Client: My target is a small secreted protein from the fungal group leotiomyceta, possibly just one domain: MKYTTIAALLSLTGGVFADLHNVAVCVTGRKYSEIGGTPFSVSYTWAKEFEMLPDATKCACEAYRNRNTGDKQWDQCPDCTFDGTYCNSAGWHIGGDEITYYCEKVCHAQGAEANPS

My starting design is a 75-residue minibinder: QHPYKMTGERFFYRNKKGDIVDVMSYVAYYRNGTIRLEIFVAVRGKLFILEYRNLPASLDITRERVIELIELNVQ

Modelled complex:
Amino acid sequence: MKYTTIAALLSLTGGVFADLHNVAVCVTGRKYSEIGGTPFSVSYTWAKEFEMLPDATKCACEAYRNRNTGDKQWDQCPDCTFDGTYCNSAGWHIGGDEITYYCEKVCHAQGAEANPS
Amino acid sequence: QHPYKMTGERFFYRNKKGDIVDVMSYVAYYRNGTIRLEIFVAVRGKLFILEYRNLPASLDITRERVIELIELNVQ
Repeated sequence: MKYTTIAALLSLTGGVFADLHNVAVCVTGRKYSEIGGTPFSVSYTWAKEFEMLPDATKCACEAYRNRNTGDKQWDQCPDCTFDGTYCNSAGWHIGGDEITYYCEKVCHAQGAEANPS
Repeated sequence: QHPYKMTGERFFYRNKKGDIVDVMSYVAYYRNGTIRLEIFVAVRGKLFILEYRNLPASLDITRERVIELIELNVQ
């Protein structure tokens, strides 16, 4: 089967700051499954599945952009920008607890997921 | 326990159903000669997260390989 790549974007740095993220999304409907082995995987394999809530993600991203709770990396996200799918922070300002708070308590999602750090 | 390097890529492709698939893949490299691959797949309003641990560092993680994993495991 042929797959057509439409666009490729590189946005990563060699991040070393645990618990900080540059991409996050508000979600609901979490499901877990084990994928099972693949031809090249010799160990443990996971799948998680969620429904995305784009309106909640936009809401949380804007709320975090307006946050000022101090001087730590996660206390402000002046570059938080919603791209239609994810909230992005090129500066790695997104804290896991903080985005979860906005998704759950402010913007009516059941949780948040963020890229690994 | 801590990776000494992480790389990543974001790309889009069209699957055979005609959906636009938004992909973020991350590779963490460990000093014991293994890698961890984590793939975020946004498609049809759903997010799928695939994680493969303890892969040999000699394994070349290409965009084409990531697409193959998505097509195998994400319906």

How does it sit?

Consultant: Every structure and binding effect here is predicted by computation, not measured. The binder's fourth strand pairs with a target strand through backbone hydrogen bonds, placing binder Leu47 and Ile49 against target Phe50 and Glu113. Neighbouring strands cover target Ala114 to Pro116, and the helix meets a target loop. Residues belong to the binder unless I call them the target's.

Client: Does Phe11Leu with Lys46Ser impair binding?

Consultant: No; predicted binding is intact, and the start remains the current lead. Leu11 only grazes target Ala8, where Phe11 had no stable partner. Ser46 gives up salt bridges to target Glu49 and Glu51, suggesting they are dispensable.

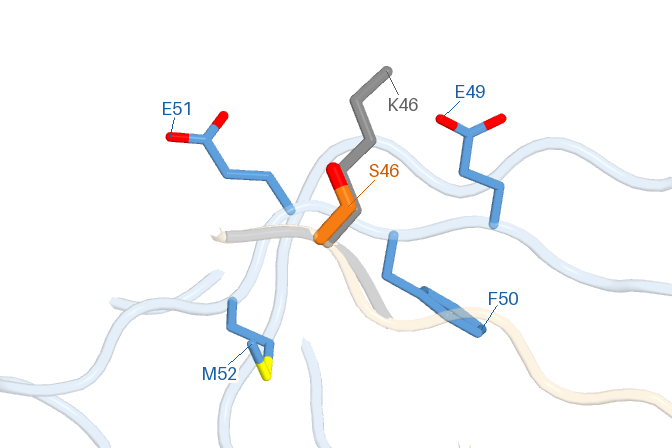
Lys46Ser near target Glu49 and Glu51, with the old side chain gray, the new one orange and target residues blue. These views use one predicted model apiece and draw its polar contacts as dashes; the description keeps to bonds found in a majority of the models.

Client: Is Phe12Leu deleterious to binding?

Consultant: No, it is modelled as neutral and isn't kept. On the first strand, Phe12 brushes target Thr4 and Thr5. Leu12 pairs its backbone with target Ile6 and Ala7 and touches target Leu9, without evident benefit.

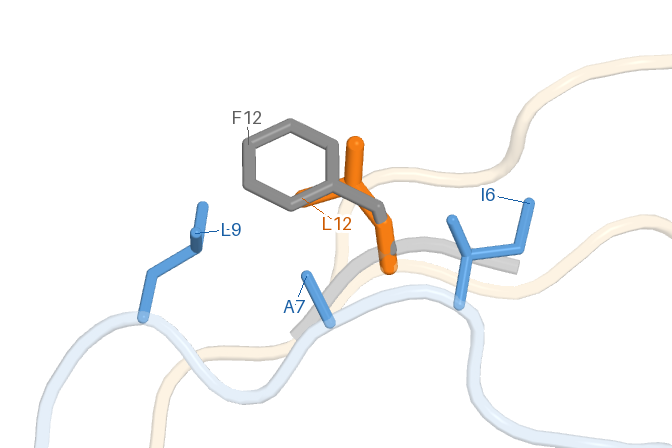
Phe12Leu with target Ile6, Ala7 and Leu9.

Client: Say whether Phe40Val raises binding.

Consultant: It doesn't; it lowers predicted binding and is dropped. On the third strand, Phe40 rests against target Ala114 and Asn115, whereas valine merely skims target Tyr86. It is probably too small to cover that surface.

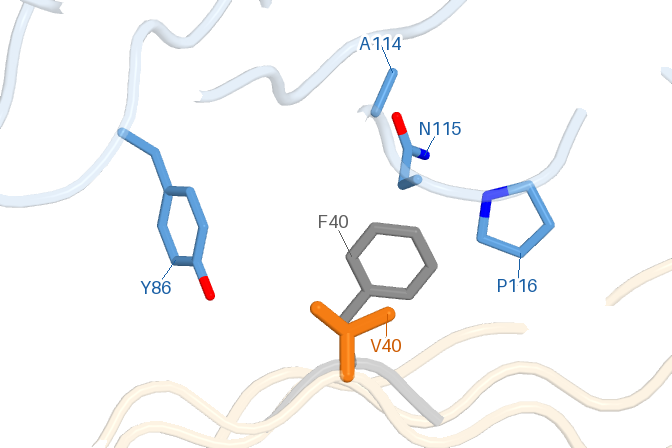
Phe40Val with target Tyr86, Ala114 and Asn115.

Client: What happens to binding with Met24Leu and Arg53Glu?

Consultant: It is predicted to rise, making this candidate the current lead. Leu24 keeps the second strand's hydrophobic contact with target Val23. Loop residue 53 trades a hydrogen bond to target Ser43 for backbone pairing and packing with target Tyr44. Elsewhere, Pro3, Gly8 and Phe12 gain contacts with target Val16, Leu12 and Leu9, respectively. Neither substitution can be credited alone.

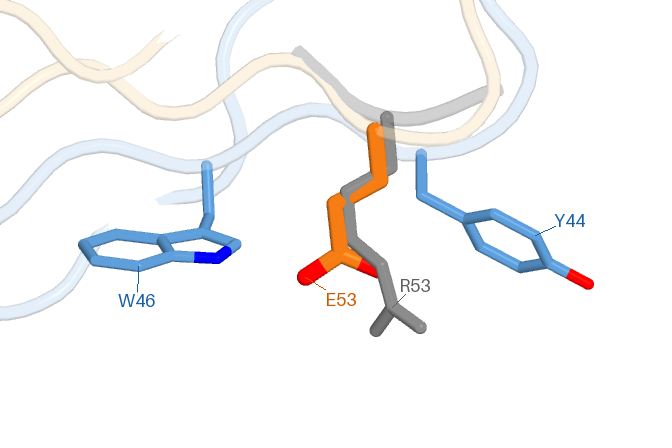
Arg53Glu with target Tyr44 and Trp46.

Client: What is the expected binding outcome of Glu71Asp?

Consultant: Binding is expected to be unchanged, so the lead stands. On the helix, Glu71 touches and hydrogen-bonds to target Tyr3. The shorter aspartate loses that contact, which apparently contributes little.

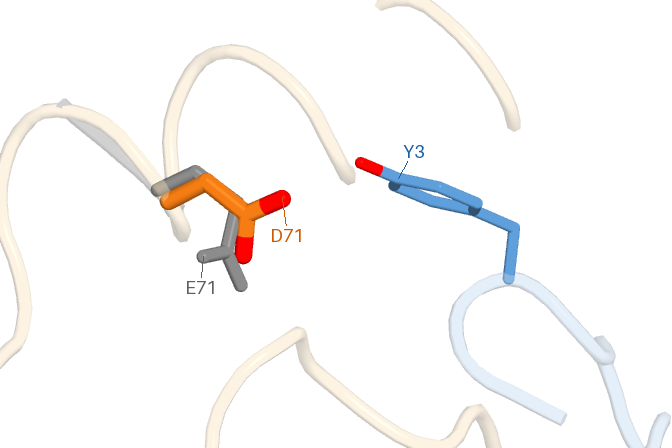
Glu71Asp with target Tyr3.

Client: Can you tell me whether Arg63Lys damages the interface?

Consultant: Predicted binding holds, and the lead stays. Lysine keeps the charge but loses this helix position's contact with target Thr5. The binder shifts, shedding some first-strand backbone bonds while Asp22 and Leu24 reach target Tyr86, perhaps in compensation.

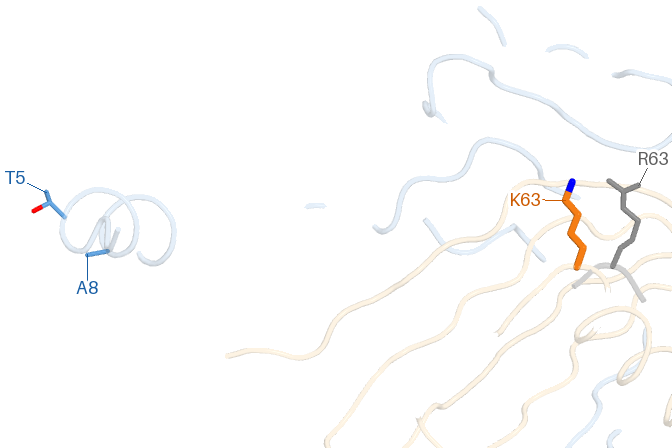
Arg63Lys with target Thr5 and Ala8.

Client: Does Gly45Asp with Leu72Ile impair binding?

Consultant: No; modelled binding is intact, though neither is adopted. Loop residue 45 still bonds to target Met52 through its backbone, which needs no particular side chain. On the helix, Ile72 sits more loosely against target Pro39 than leucine does.

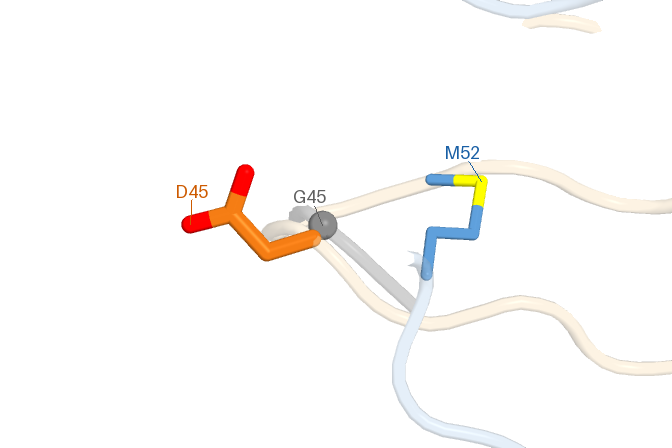
Gly45Asp with target Met52.

Client: Is Phe40His deleterious?

Consultant: No, it is predicted to be neutral, so Phe40 stays. The binder repositions, and histidine meets target Pro116 instead of target Tyr86, Ala114 and Asn115. A flat ring may preserve coverage that valine cannot.

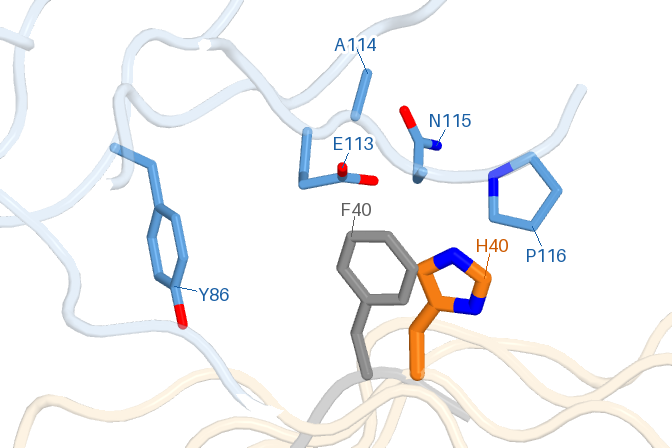
Phe40His with target Tyr86 and Glu113 to Pro116.

Client: Say whether Phe12Leu raises binding in the current lead.

Consultant: It doesn't; computed binding is flat, and the lead is unchanged. Leucine retains the backbone bonds to target Ile6 and Ala7 and the contact with target Leu9, so the aromatic ring seems unnecessary.

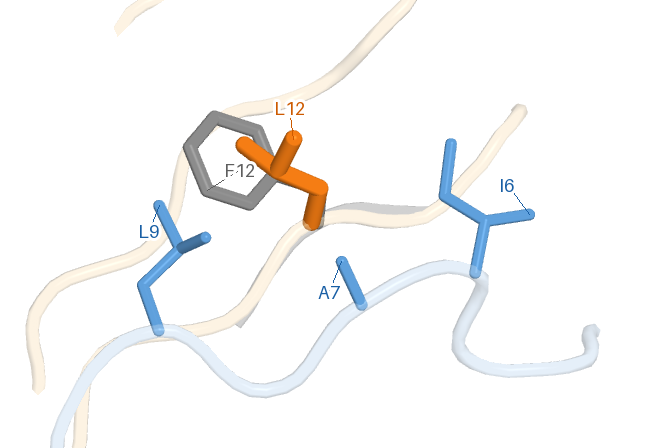
Phe12Leu beside target Ile6, Ala7 and Leu9.

Client: What happens with Leu47Arg and Ile49His?

Consultant: Predicted binding falls sharply, and the candidate is discarded. The original residues pair with the target strand and lie against target Phe50 and Glu113. The variant cannot be placed reliably, so its contacts are unknown. Charged or polar groups plausibly suit the hydrophobic patch around target Phe50 poorly, but the two effects can't be separated.

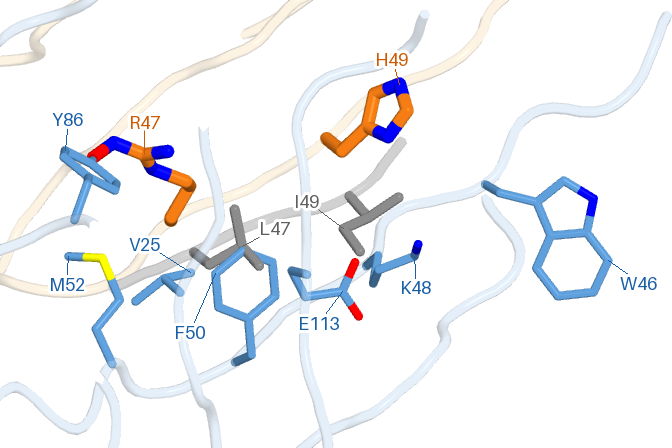
Leu47Arg and Ile49His with target Lys48, Phe50, Met52 and Glu113.

Client: What is the expected outcome of Ala28Leu?

Consultant: Improved binding is expected, and this becomes the current lead. Ala28, on the second strand, has no lasting contact. Leucine reaches target Pro116, probably adding nonpolar burial against the proline ring. Met6 also gains contact with target Trp92.

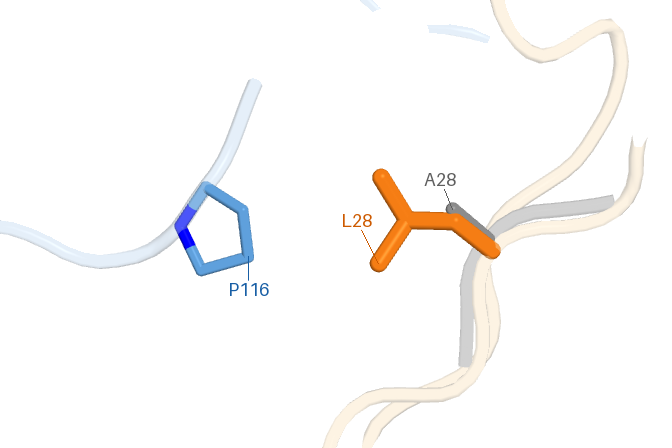
Ala28Leu with target Pro116.

Client: Can you tell me whether Phe40Trp damages the interface?

Consultant: It is predicted to benefit binding, and is carried forward. Tryptophan keeps phenylalanine's contacts with target Tyr86, Ala114 and Asn115 and adds target Val25 and Glu113. The larger ring seems to fill this site more completely, consistent with valine's loss.

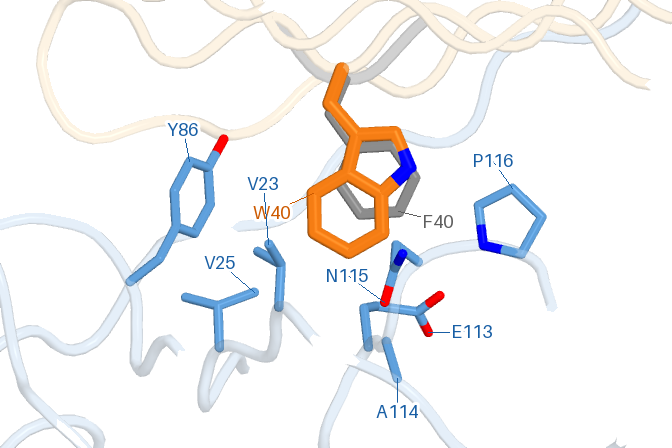
Phe40Trp with target Val25, Tyr86 and Glu113 to Asn115.

Client: Does Ile49Leu with Tyr52Ala impair binding?

Consultant: Yes, predicted binding is severely impaired, so the lead stands. Leu49 keeps its backbone bond but leans on target Lys48 instead of target Phe50 and Glu113. Further along the strand, Ala52 hardly reaches target Thr38 and Thr45, which tyrosine covers. The binder moves, and Arg10 loses its salt bridge to target Asp83. Altered branching, the missing ring or both could be responsible.

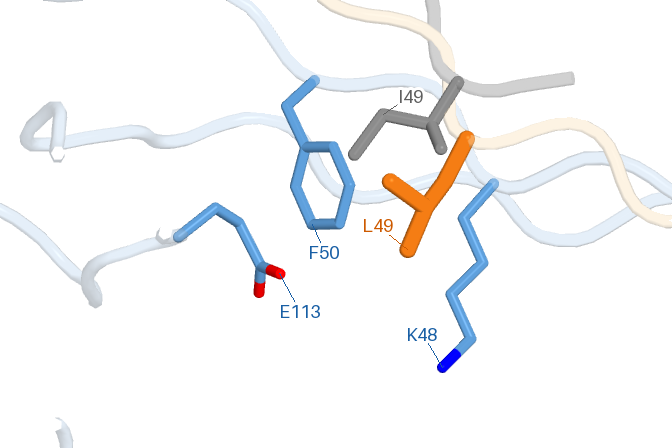
Ile49Leu with target Lys48, Phe50 and Glu113.

Client: Is Tyr26Thr deleterious?

Consultant: No, it is computed as neutral and isn't retained. This second-strand position loses target Asn115 but still touches target Pro116. Leu28 and Trp40 may cover that region well enough.

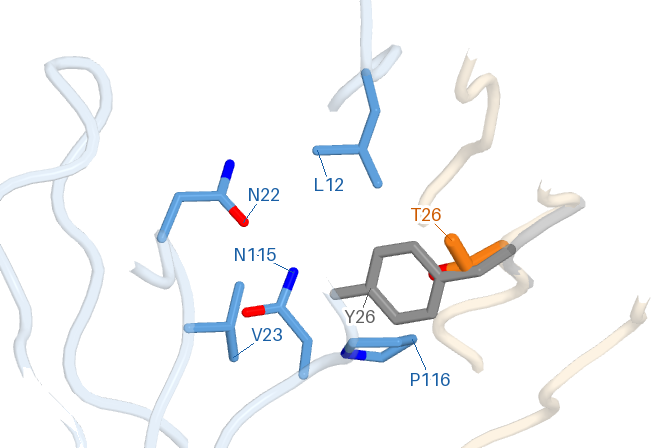
Tyr26Thr with target Asn115 and Pro116.

Client: Say whether Ala42Gln with Leu47Ala raises binding.

Consultant: It doesn't; it greatly lowers predicted binding, and both are dropped. Gln42, on the third strand, touches target Met52 as alanine does. Ala47 keeps target Phe50 and Met52 but loses target Glu113, and the binder is displaced. Crowding at 42 or thinner packing at 47 could explain it.

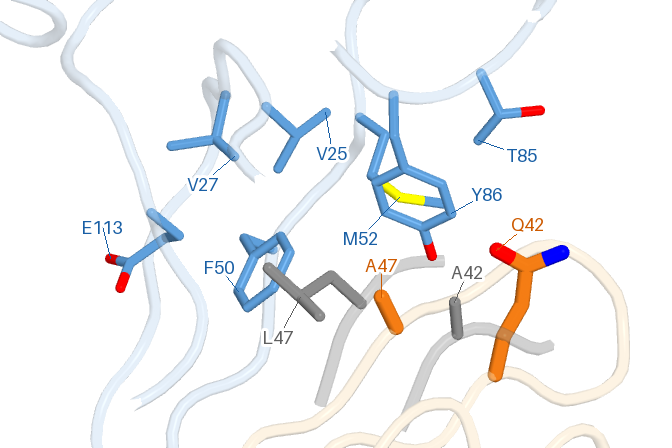
Leu47Ala and Ala42Gln with target Phe50, Met52 and Glu113.

Client: What happens to binding in the Ala42Met variant?

Consultant: It is predicted to drop steeply, so alanine stays. Methionine still meets target Met52, but the binder shifts: Met6 leaves target Trp92 and Pro116, and Arg10 loses its salt bridge. There seems to be little room at 42, which may also have hampered glutamine.

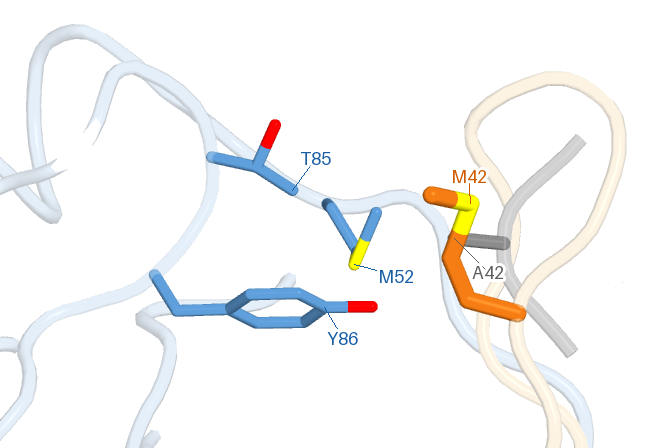
Ala42Met with target Met52, Thr85 and Tyr86.

Client: Which design comes out best?

Consultant: The one carrying Met24Leu, Ala28Leu, Phe40Trp and Arg53Glu, with a confidently modelled interface and far better predicted binding than the start: QHPYKMTGERFFYRNKKGDIVDVLSYVLYYRNGTIRLEIWVAVRGKLFILEYENLPASLDITRERVIELIELNVQ

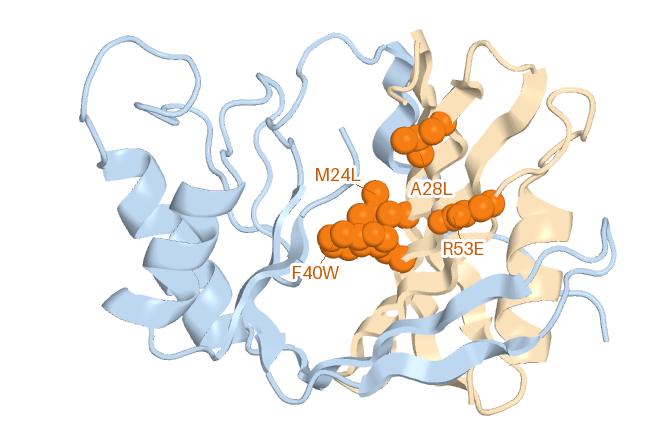
The final complex, with the target pale blue, the binder pale orange and side chains that differ from the start as orange spheres.

Client: What does this target want from a binder?

Consultant: The predictions favor a sheet that pairs with the target through its first and fourth strands, supported by closely fitted hydrophobic side chains. They favor a large aromatic at 40, between target Val25, Tyr86 and Ala114, leucine at 28 against target Pro116, and little alanine at 42 beside target Met52. They also favor keeping Leu47 and Ile49 over target Phe50, keeping Tyr52, and adopting Leu24 with Glu53, though that evidence comes from paired substitutions.

They argue against a small residue at 40, bulk at 42, and making 47 and 49 polar together. The substitutions at 11, 12, 26, 45, 46, 63, 71 and 72 barely alter predicted binding, even where they remove salt bridges or a hydrogen bond.